Shaping a minibinder against a DUF1292 protein

The starting design is a 77-residue minibinder that sets a strand, a loop and a helix against a DUF1292 domain-containing protein from unclassified Mesorhizobium. All structures and outcomes here come from computation, not from laboratory measurement.

Target sequence: MALEYQTRQFEVMLCSDNEPDSMYLEVTEIVEEKSRIVLEIRYFESDGSITFTAFEKDLPFELIEHFGLSARESLTPVAETVE

Starting binder: MTKFEKLIELLEKNGIEYEIEYDNIIEFDIYEGDEPVVEVRWEFDGDDVTVYVYAIGGRRVPLDEAVEFIRELLLNI

A model of the two together, with the target as the first chain:
């Protein structure tokens, strides 16, 4: 999924992990055809919490806010099981 | 009152320490207990504001709480 905020371009990939068991969104910024991981949004199965980790300073709040509104829908297994 | 001035008023009412740069930038930290976990940088161009966020030290920060706090400030300026 591609996002654009403040003329900066980001791509989002859904990932899974087993240390600990978690799902996460890996956010990559694209600058002049180069990509770099800037943000992770992680859901923990143990307590249902969602956290973010920033790997770069000065990330747009709109990027973080987007996931505050939508990350539970993208990361929780229950949201994916509707047939 | 400008949004810059309203933000200062809100930060002072909440007892939040902040720094001002170049007359148009306000920076402050969000704390979890006694530990700063998020740096927030507010850049003003008149009443247009741009907000930047950083999770200090690569820490895992509760998403909803950070977003709700910043959104509440934005709604009140």
């Amino acid at each position: 999924m591609a996002l654009e905020y403040q003329t900066r371009q980001f791509e989002v990939m859904l990932c899974s992990d087993n240390e600990p068991d978690s799902m996460y969104l890996e956010v990559t910024e694209i600058v002049e055809e180069k990509s770099r991981i800037v943000l992770e949004i992680r859901y923990f199965e143990s307590d249902g919490s969602i956290t973010f980790t920033a790997f770069e300073k000065d990330l747009p709040f709109e990027l973080i806010e987007h996931f505050g509104l939508s990350a539970r829908e993208s990361l929780t297994p229950v949201a994916e099981t509707v047939e | 009152m400008t949004k810059f001035e309203k933000l200062i008023e809100l930060l002072e009412k909440n007892g939040i320490e902040y720094e001002i740069e170049y007359d148009n930038i306000i920076e402050f930290d969000i704390y979890e207990g006694d530990e700063p976990v998020v740096e927030v940088r507010w850049e003003f161009d008149g009443d247009d504001v741009t907000v930047y966020v950083y999770a200090i030290g690569g820490r895992r920060v509760p998403l909803d709480e950070a977003v709700e706090f910043i959104r509440e400030l934005l709604l009140n300026i």

The binder's fourth strand makes backbone hydrogen bonds from V51 to target F61 and from V53 to target L59. Further along, binder V61 in the loop and L63 in the second helix bond to the backbones of target F52 and I50. Nonpolar side chains gather around the target's aromatic rings: binder V53, A55, V61, L63 and A66 at target F52, and binder V51, V53, V67, I70 and L74 at target F61. Binder D64 and R71 add salt bridges to target R72 and E65, respectively.

Each candidate carries replacements in the binder and is compared with the baseline, the best design so far.

What happens with V51F, Y54M and R59F? Computed binding goes down sharply. In the baseline, the binder's strand rests V51 on target F61 and Y54 on target E56 and K57, while its loop residue R59 makes little contact. The candidate cannot be placed reliably, so crowding by the new ring at position 51 is only a possibility.

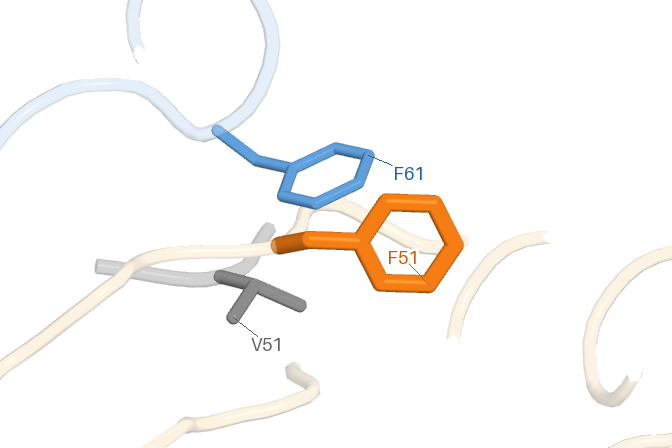
Binder V51F beside target F61, with the old side chain gray, the new one orange and the target blue. Throughout, dashed lines are the polar contacts of just the one model drawn; some don't hold up in repeat predictions, and the text doesn't count them.

How does the binder fare with R41A, R60K and V61M? It is predicted to bind far more weakly, with no dependable placement. Binder R41 only grazes target D58 in the baseline, but the loop lays R60 against target F44 and T51, and V61 against target F52. Lysine keeps the charge and methionine stays nonpolar, so side-chain shape may matter here.

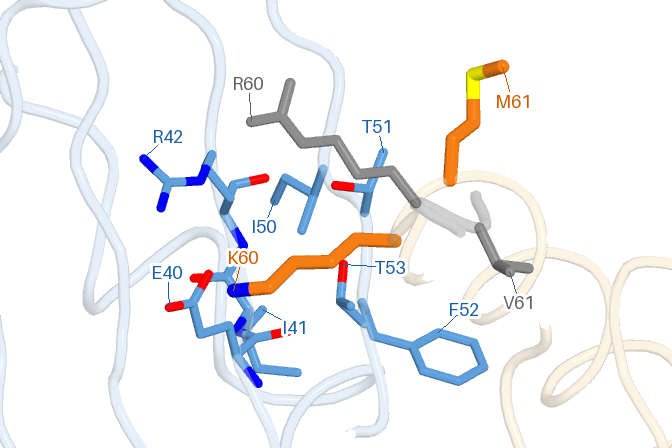
Binder R60K and V61M, overlaid on the baseline arrangement near target E40, R42, T51 and F52.

What do R59G, V67M and R71L do? The modelled interaction gets much weaker, and no clear binding arrangement emerges. On the baseline helix, V67 touches target F61, I64 and E65, and R71 pairs with target E65. Leucine cannot form that salt bridge, though the longer methionine or a more flexible loop could also contribute.

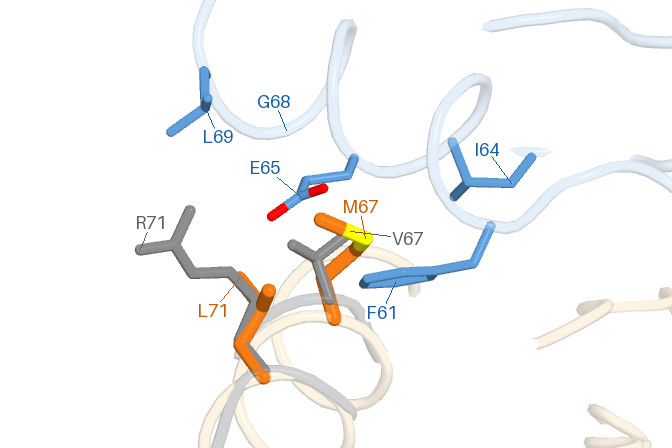
Binder V67M and R71L, superimposed on the baseline beside target F61, I64 and E65.

What follows from L63I, V67E and R71M, all in the second helix? This candidate is expected to be a much weaker binder. Its position on the target is uncertain. Baseline L63 nestles against target I50, T51, F52, F67 and G68, where isoleucine may fit differently. The other replacements remove the partner of target E65 and put a negative charge near it, plausibly exchanging attraction for repulsion.

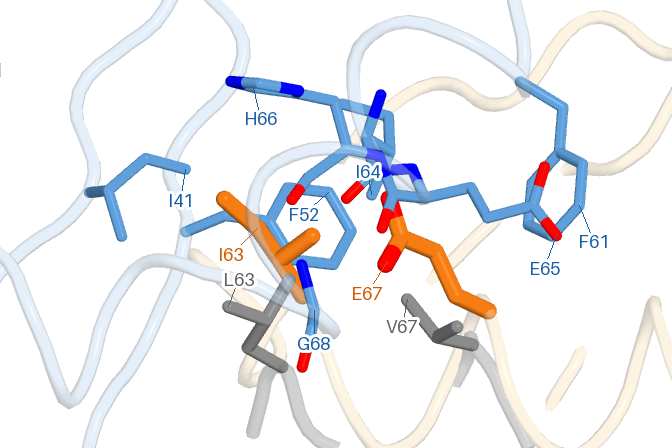
Binder L63I and V67E, laid onto the baseline arrangement near target F52, F61, I64 and E65.

Where do G58N, V61L and R71H lead? Computed binding drops steeply, leaving no trustworthy complex to inspect. Binder G58 makes only glancing contact with target T53 and A54 in the baseline, while V61 leans on target F52. Histidine is shorter than arginine and mostly neutral, so it is probably a poor partner for target E65.

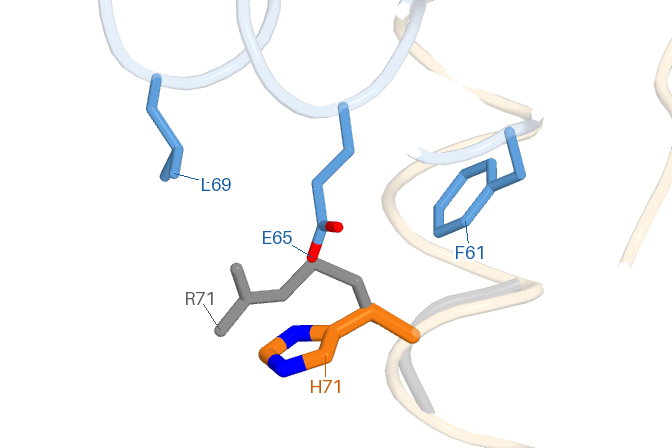
Binder R71H, overlaid on the baseline next to target F61, E65 and L69.

What is the effect of A55T, L63F and A66V? The modelled interaction gets much stronger, and this candidate becomes the baseline. In the binder's strand, T55 keeps alanine's contacts with target F52, T53 and A54, and now hydrogen-bonds to the A54 backbone through both its own backbone and its hydroxyl. In the helix, the larger F63 and V66 still touch target F52. Binder Y54 also reaches target F55, and binder R60 leaves target F44 and gains a salt bridge to target E40. Added hydrogen bonding and fuller packing may both help, but their effects cannot be separated.

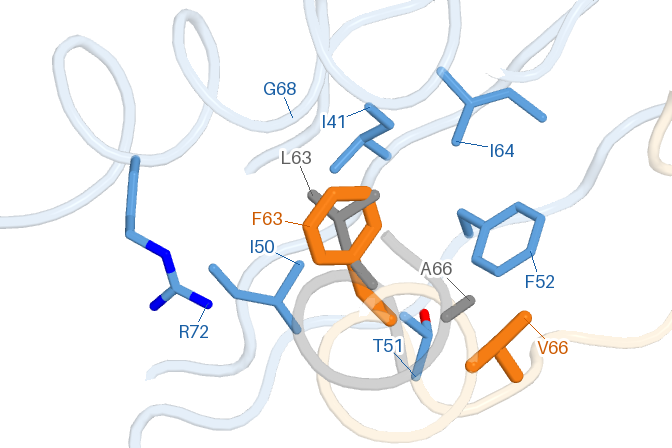
Binder L63F and A66V with target I50, T51, F52, I64 and G68.

How does this baseline respond to E39I, R60M and R71S? Predicted binding is far weaker, and the binder has no reliable placement. The original residues, in the third strand, loop and helix, form salt bridges with target K57, E40 and E65, respectively. All the replacements are uncharged, so losing those pairings together is a likely cause.

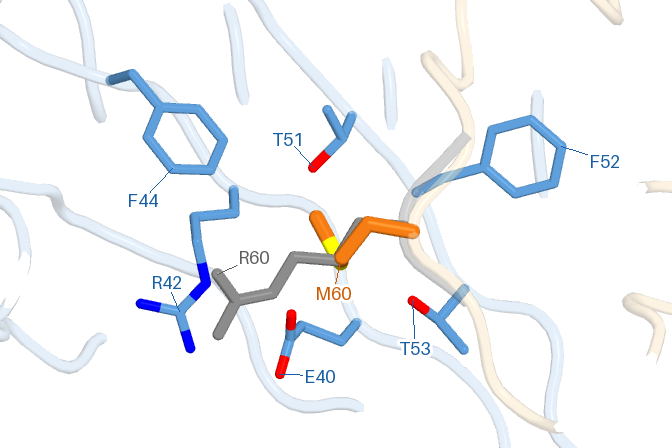
Binder R60M, superimposed on the baseline near target E40, R42 and T51.

What comes of V51Y, R60N and D64E? Computed binding goes down a long way. Binder Y51 retains the contacts with target F61, and E64 still pairs with target R72. Binder N60 trades the salt bridge to target E40 for a hydrogen bond to target T53. Meanwhile, binder R71 and L74 lose touch with target F61, perhaps because the bulky tyrosine keeps the helix away.

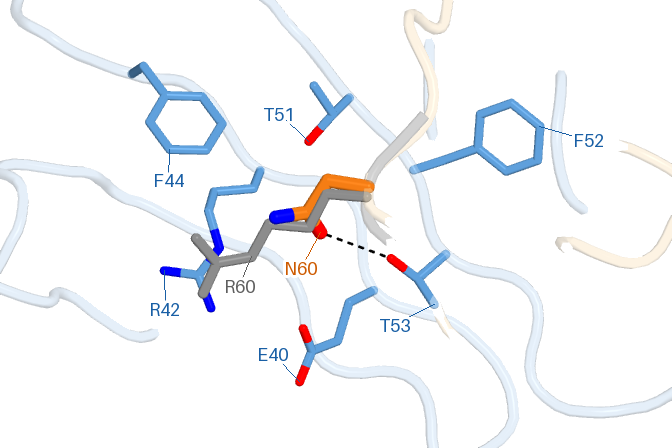
Binder R60N among target E40, R42, T51 and T53.

What about E39Y, F63L and D64R? The candidate is predicted to bind more tightly and takes over as the baseline. Binder Y39 gives up the salt bridge to target K57, and R64 merely brushes target R72, the aspartate's former partner. The restored L63 holds on to target I50, T51 and F52 but lacks phenylalanine's contacts with target I64 and G68. These losses do not explain the gain, although the result suggests that position 63 does not need a ring.

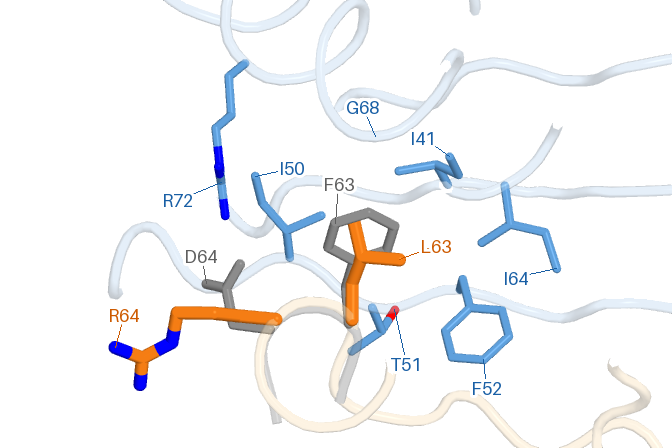
Binder F63L and D64R with target I50, F52, I64 and R72.

How do Y54T, R59K and R60E affect the interface? The modelled interaction gets weaker. Binder R60 pairs with target E40 but lies near the positive target R42, and E60 makes a salt bridge to R42 instead. However, the smaller T54 loses tyrosine's contacts with target F55 and E56, and binder T55 loses its backbone pairing with target A54. Those losses may outweigh both the charge match and new bonds to target D58.

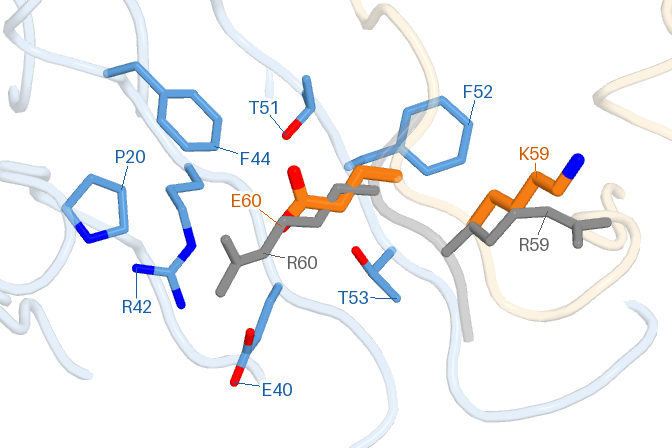
Binder R60E and R59K near target E40, R42, T51 and T53.

What results from R59G, L63K and V67A? A far weaker binder is expected, and its placement is unresolved. In the baseline, the R59 backbone bonds to target T53, L63 covers target I50, T51 and F52, and V67 meets target F61. Putting a charge on that largely nonpolar surface while shrinking the valine probably undermines the helix's fit.

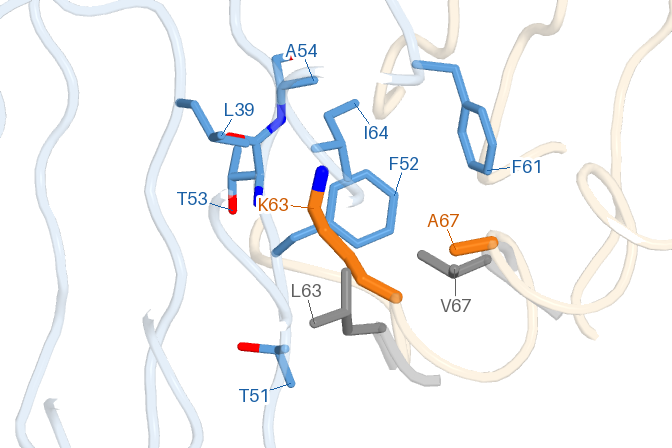
Binder L63K and V67A, overlaid on the baseline by target F52, F61 and I64.

How does the combination Y54N, R59K and R60E turn out? Computed binding goes down. Binder K59 preserves the backbone bond to target T53, and E60 again pairs with target R42 in place of E40. Binder N54 bonds to the backbone of target A54 but no longer touches target F55. Both candidates with R60E also remove the tyrosine and carry R59K, so the cause remains open.

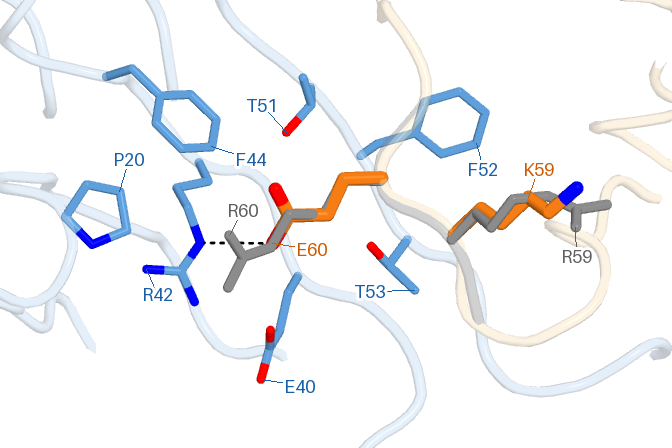
Binder R60E and R59K alongside target E40, R42, F52 and T53.

What do V51M, G58L and L74W bring? The design is predicted to bind much more weakly, and it sits differently on the target. Binder positions 51 and 74 both leave target F61: M51 now meets target M13 and L14, and W74 lies against target E11. Binder L58 skims target N18. The larger side chains may not fit the original site.

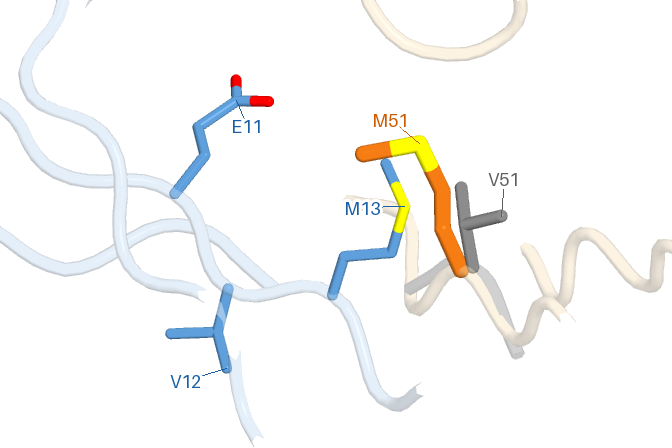
Binder V51M near target E11, V12 and M13, with the old binder laid onto the new arrangement.

What changes with T55V, L63V and I70M? The modelled interaction weakens greatly, and the binder shifts. Valine resembles threonine in shape but has no hydroxyl, and V55 makes no hydrogen bond to target A54. Binder V63 keeps target F52 but loses target I50 and T51, while M70 stays on target F61. Looser anchoring on either side of the loop is a reasonable explanation.

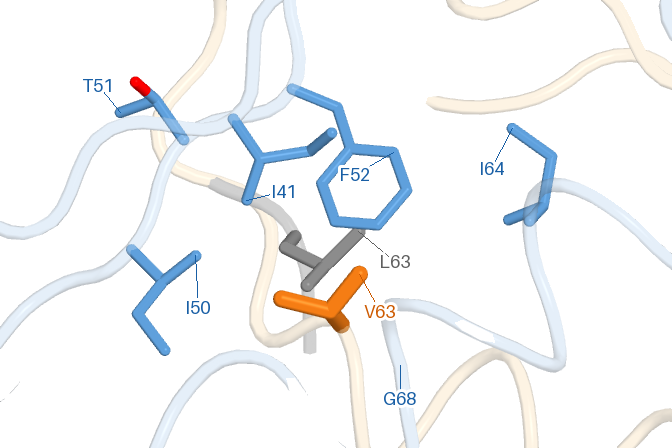
Binder L63V with target I50, T51, F52 and I64.

How does a candidate with T55I, R60K and L74V compare? Its computed binding is far lower, and its position shifts. Binder I55 touches target F52 and I64 but lacks threonine's bonds to target A54. Binder K60 turns from the region of target E40 to target D47 and S49, and the shorter V74 loses target F61. Again, keeping a positive charge at position 60 does not guarantee the same result.

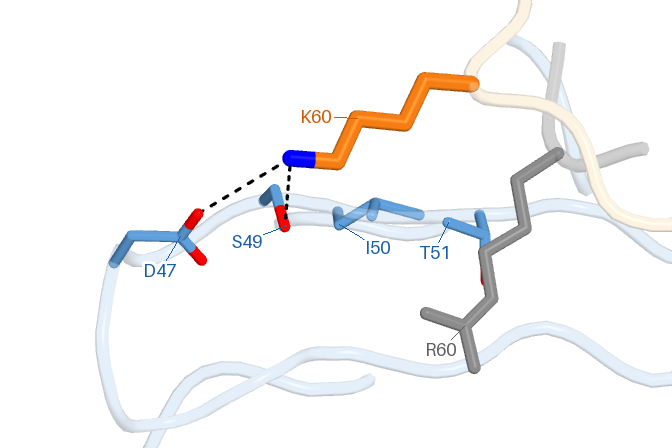
Binder R60K by target D47, S49 and T51, with the old binder superimposed on the new placement.

Where do V38E, Y54W and R60D take the design? It is expected to be a much weaker binder, in a different orientation. Binder W54 meets target M13 instead of F55, E56 and K57, and binder D60 moves to target L3 and H66. In the third strand, E38 loses valine's faint contact with target F52. With so much rearranged, the contacts cannot identify the trigger.

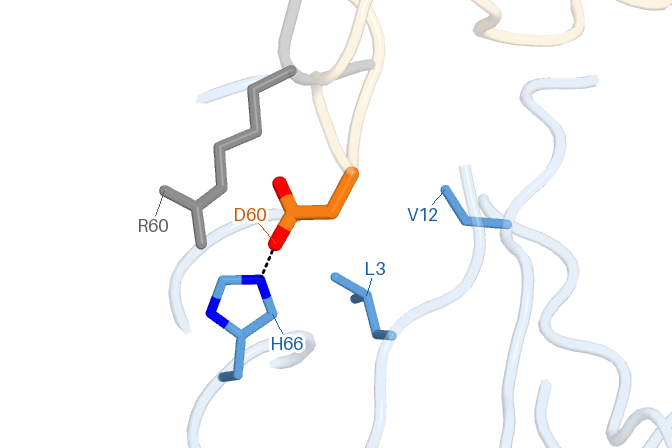
Binder R60D near target L3, V12 and H66, with the old binder overlaid on the new orientation.

What is the outcome of Y52F, T55L and R60I? Computed binding falls heavily, and no convincing complex emerges. Binder Y52 lies along target D58, L59 and P60 in the baseline, and phenylalanine preserves its ring. The other replacements remove the hydroxyl that bonds to target A54 and the charge that pairs with target E40, which may be the costlier changes.

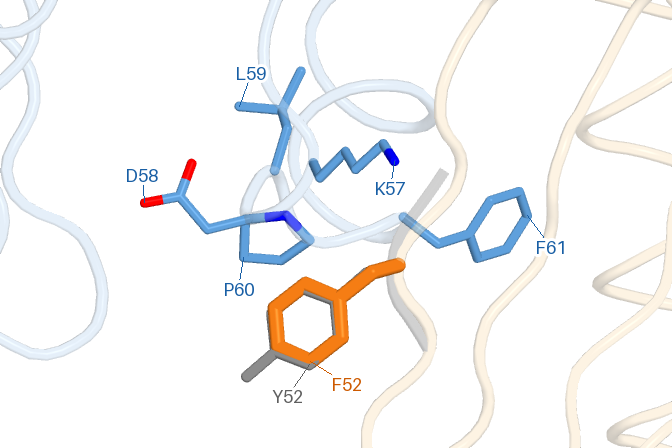
Binder Y52F, laid onto the baseline arrangement beside target D58, L59 and P60.

How do G58D, R59G and R71M play out? The candidate is predicted to bind more weakly. The binder's new aspartate touches target F55, and G59 keeps the bond to target T53, which needs only backbone. Binder M71 rests on target F61 but gives up the salt bridge to target E65, a plausible source of the decline.

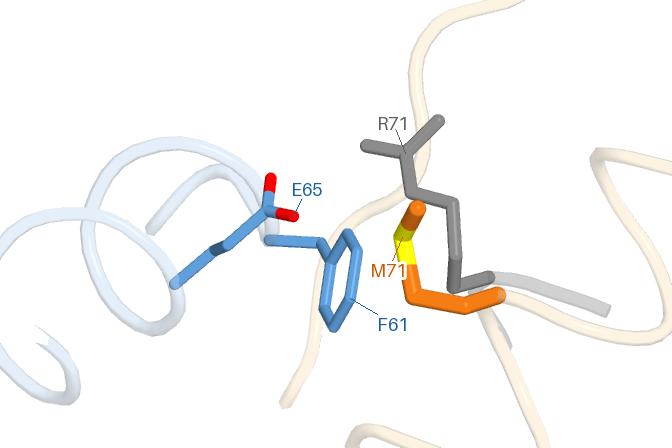
Binder R71M with target F61 and E65.

What happens with R59Q, L63Q and R64Y? The modelled interaction gets far weaker, and the binder docks differently. Its Q59 bonds to target E19 instead of T53, and its Q63 leaves target I50, T51 and F52 to bond with target S16 and Y24. Binder Y64 finds no lasting partner. Polar glutamine may be poorly suited to the surface that leucine covers.

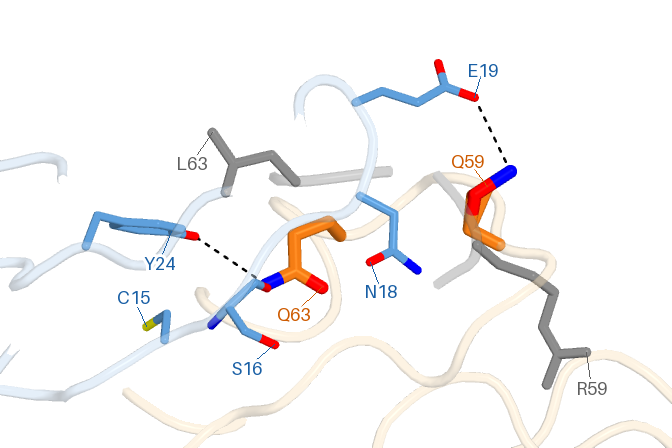
Binder L63Q and R59Q near target S16, E19 and Y24, with the old binder laid onto the new placement.

The best design overall is the candidate made with E39Y, F63L and D64R. It differs from the start by E39Y, A55T, D64R and A66V, with position 63 back at leucine. It is predicted to bind much more tightly than the starting design, and its interface is modelled with confidence.

Final binder: MTKFEKLIELLEKNGIEYEIEYDNIIEFDIYEGDEPVVYVRWEFDGDDVTVYVYTIGGRRVPLREVVEFIRELLLNI

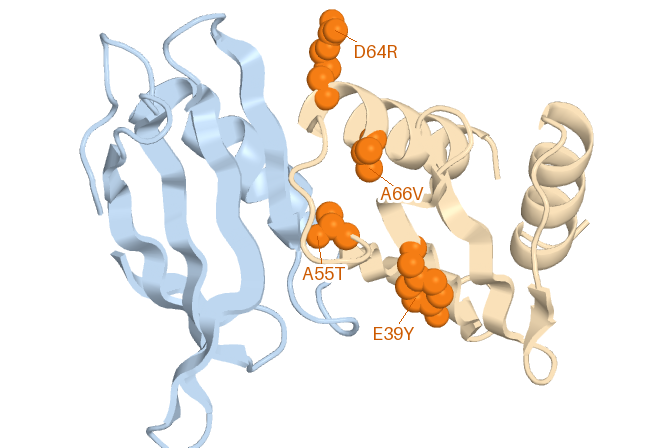
The final complex, with the target pale blue, the binder pale orange and side chains that differ from the start as orange spheres.

Against this target, the predictions favor backbone pairing combined with nonpolar cover over target F52 and F61. Binder V51, V53, T55, V61 and L63 supply the pairing. Binder V53, T55, V61, L63 and V66 surround target F52, while binder V51, V53, V67, I70 and L74 surround target F61. The favored side chains include threonine at 55, whose hydroxyl reaches the target backbone, leucine or phenylalanine at 63, and tyrosines at 52 and 54 along the target's loop. Arginines at 60 and 71 match target E40 and E65, whereas the salt bridges from binder positions 39 and 64 appear dispensable.

The predictions argue against bulkier residues at binder position 51, valine, isoleucine or leucine at 55, and polar or beta-branched residues at 63. Every candidate that replaces binder Y54, R60, V61, V67 or R71 also has lower computed binding. Because the replacements always come in groups, these preferences are inferences from combinations, and no single replacement has been shown to cause a gain or a loss.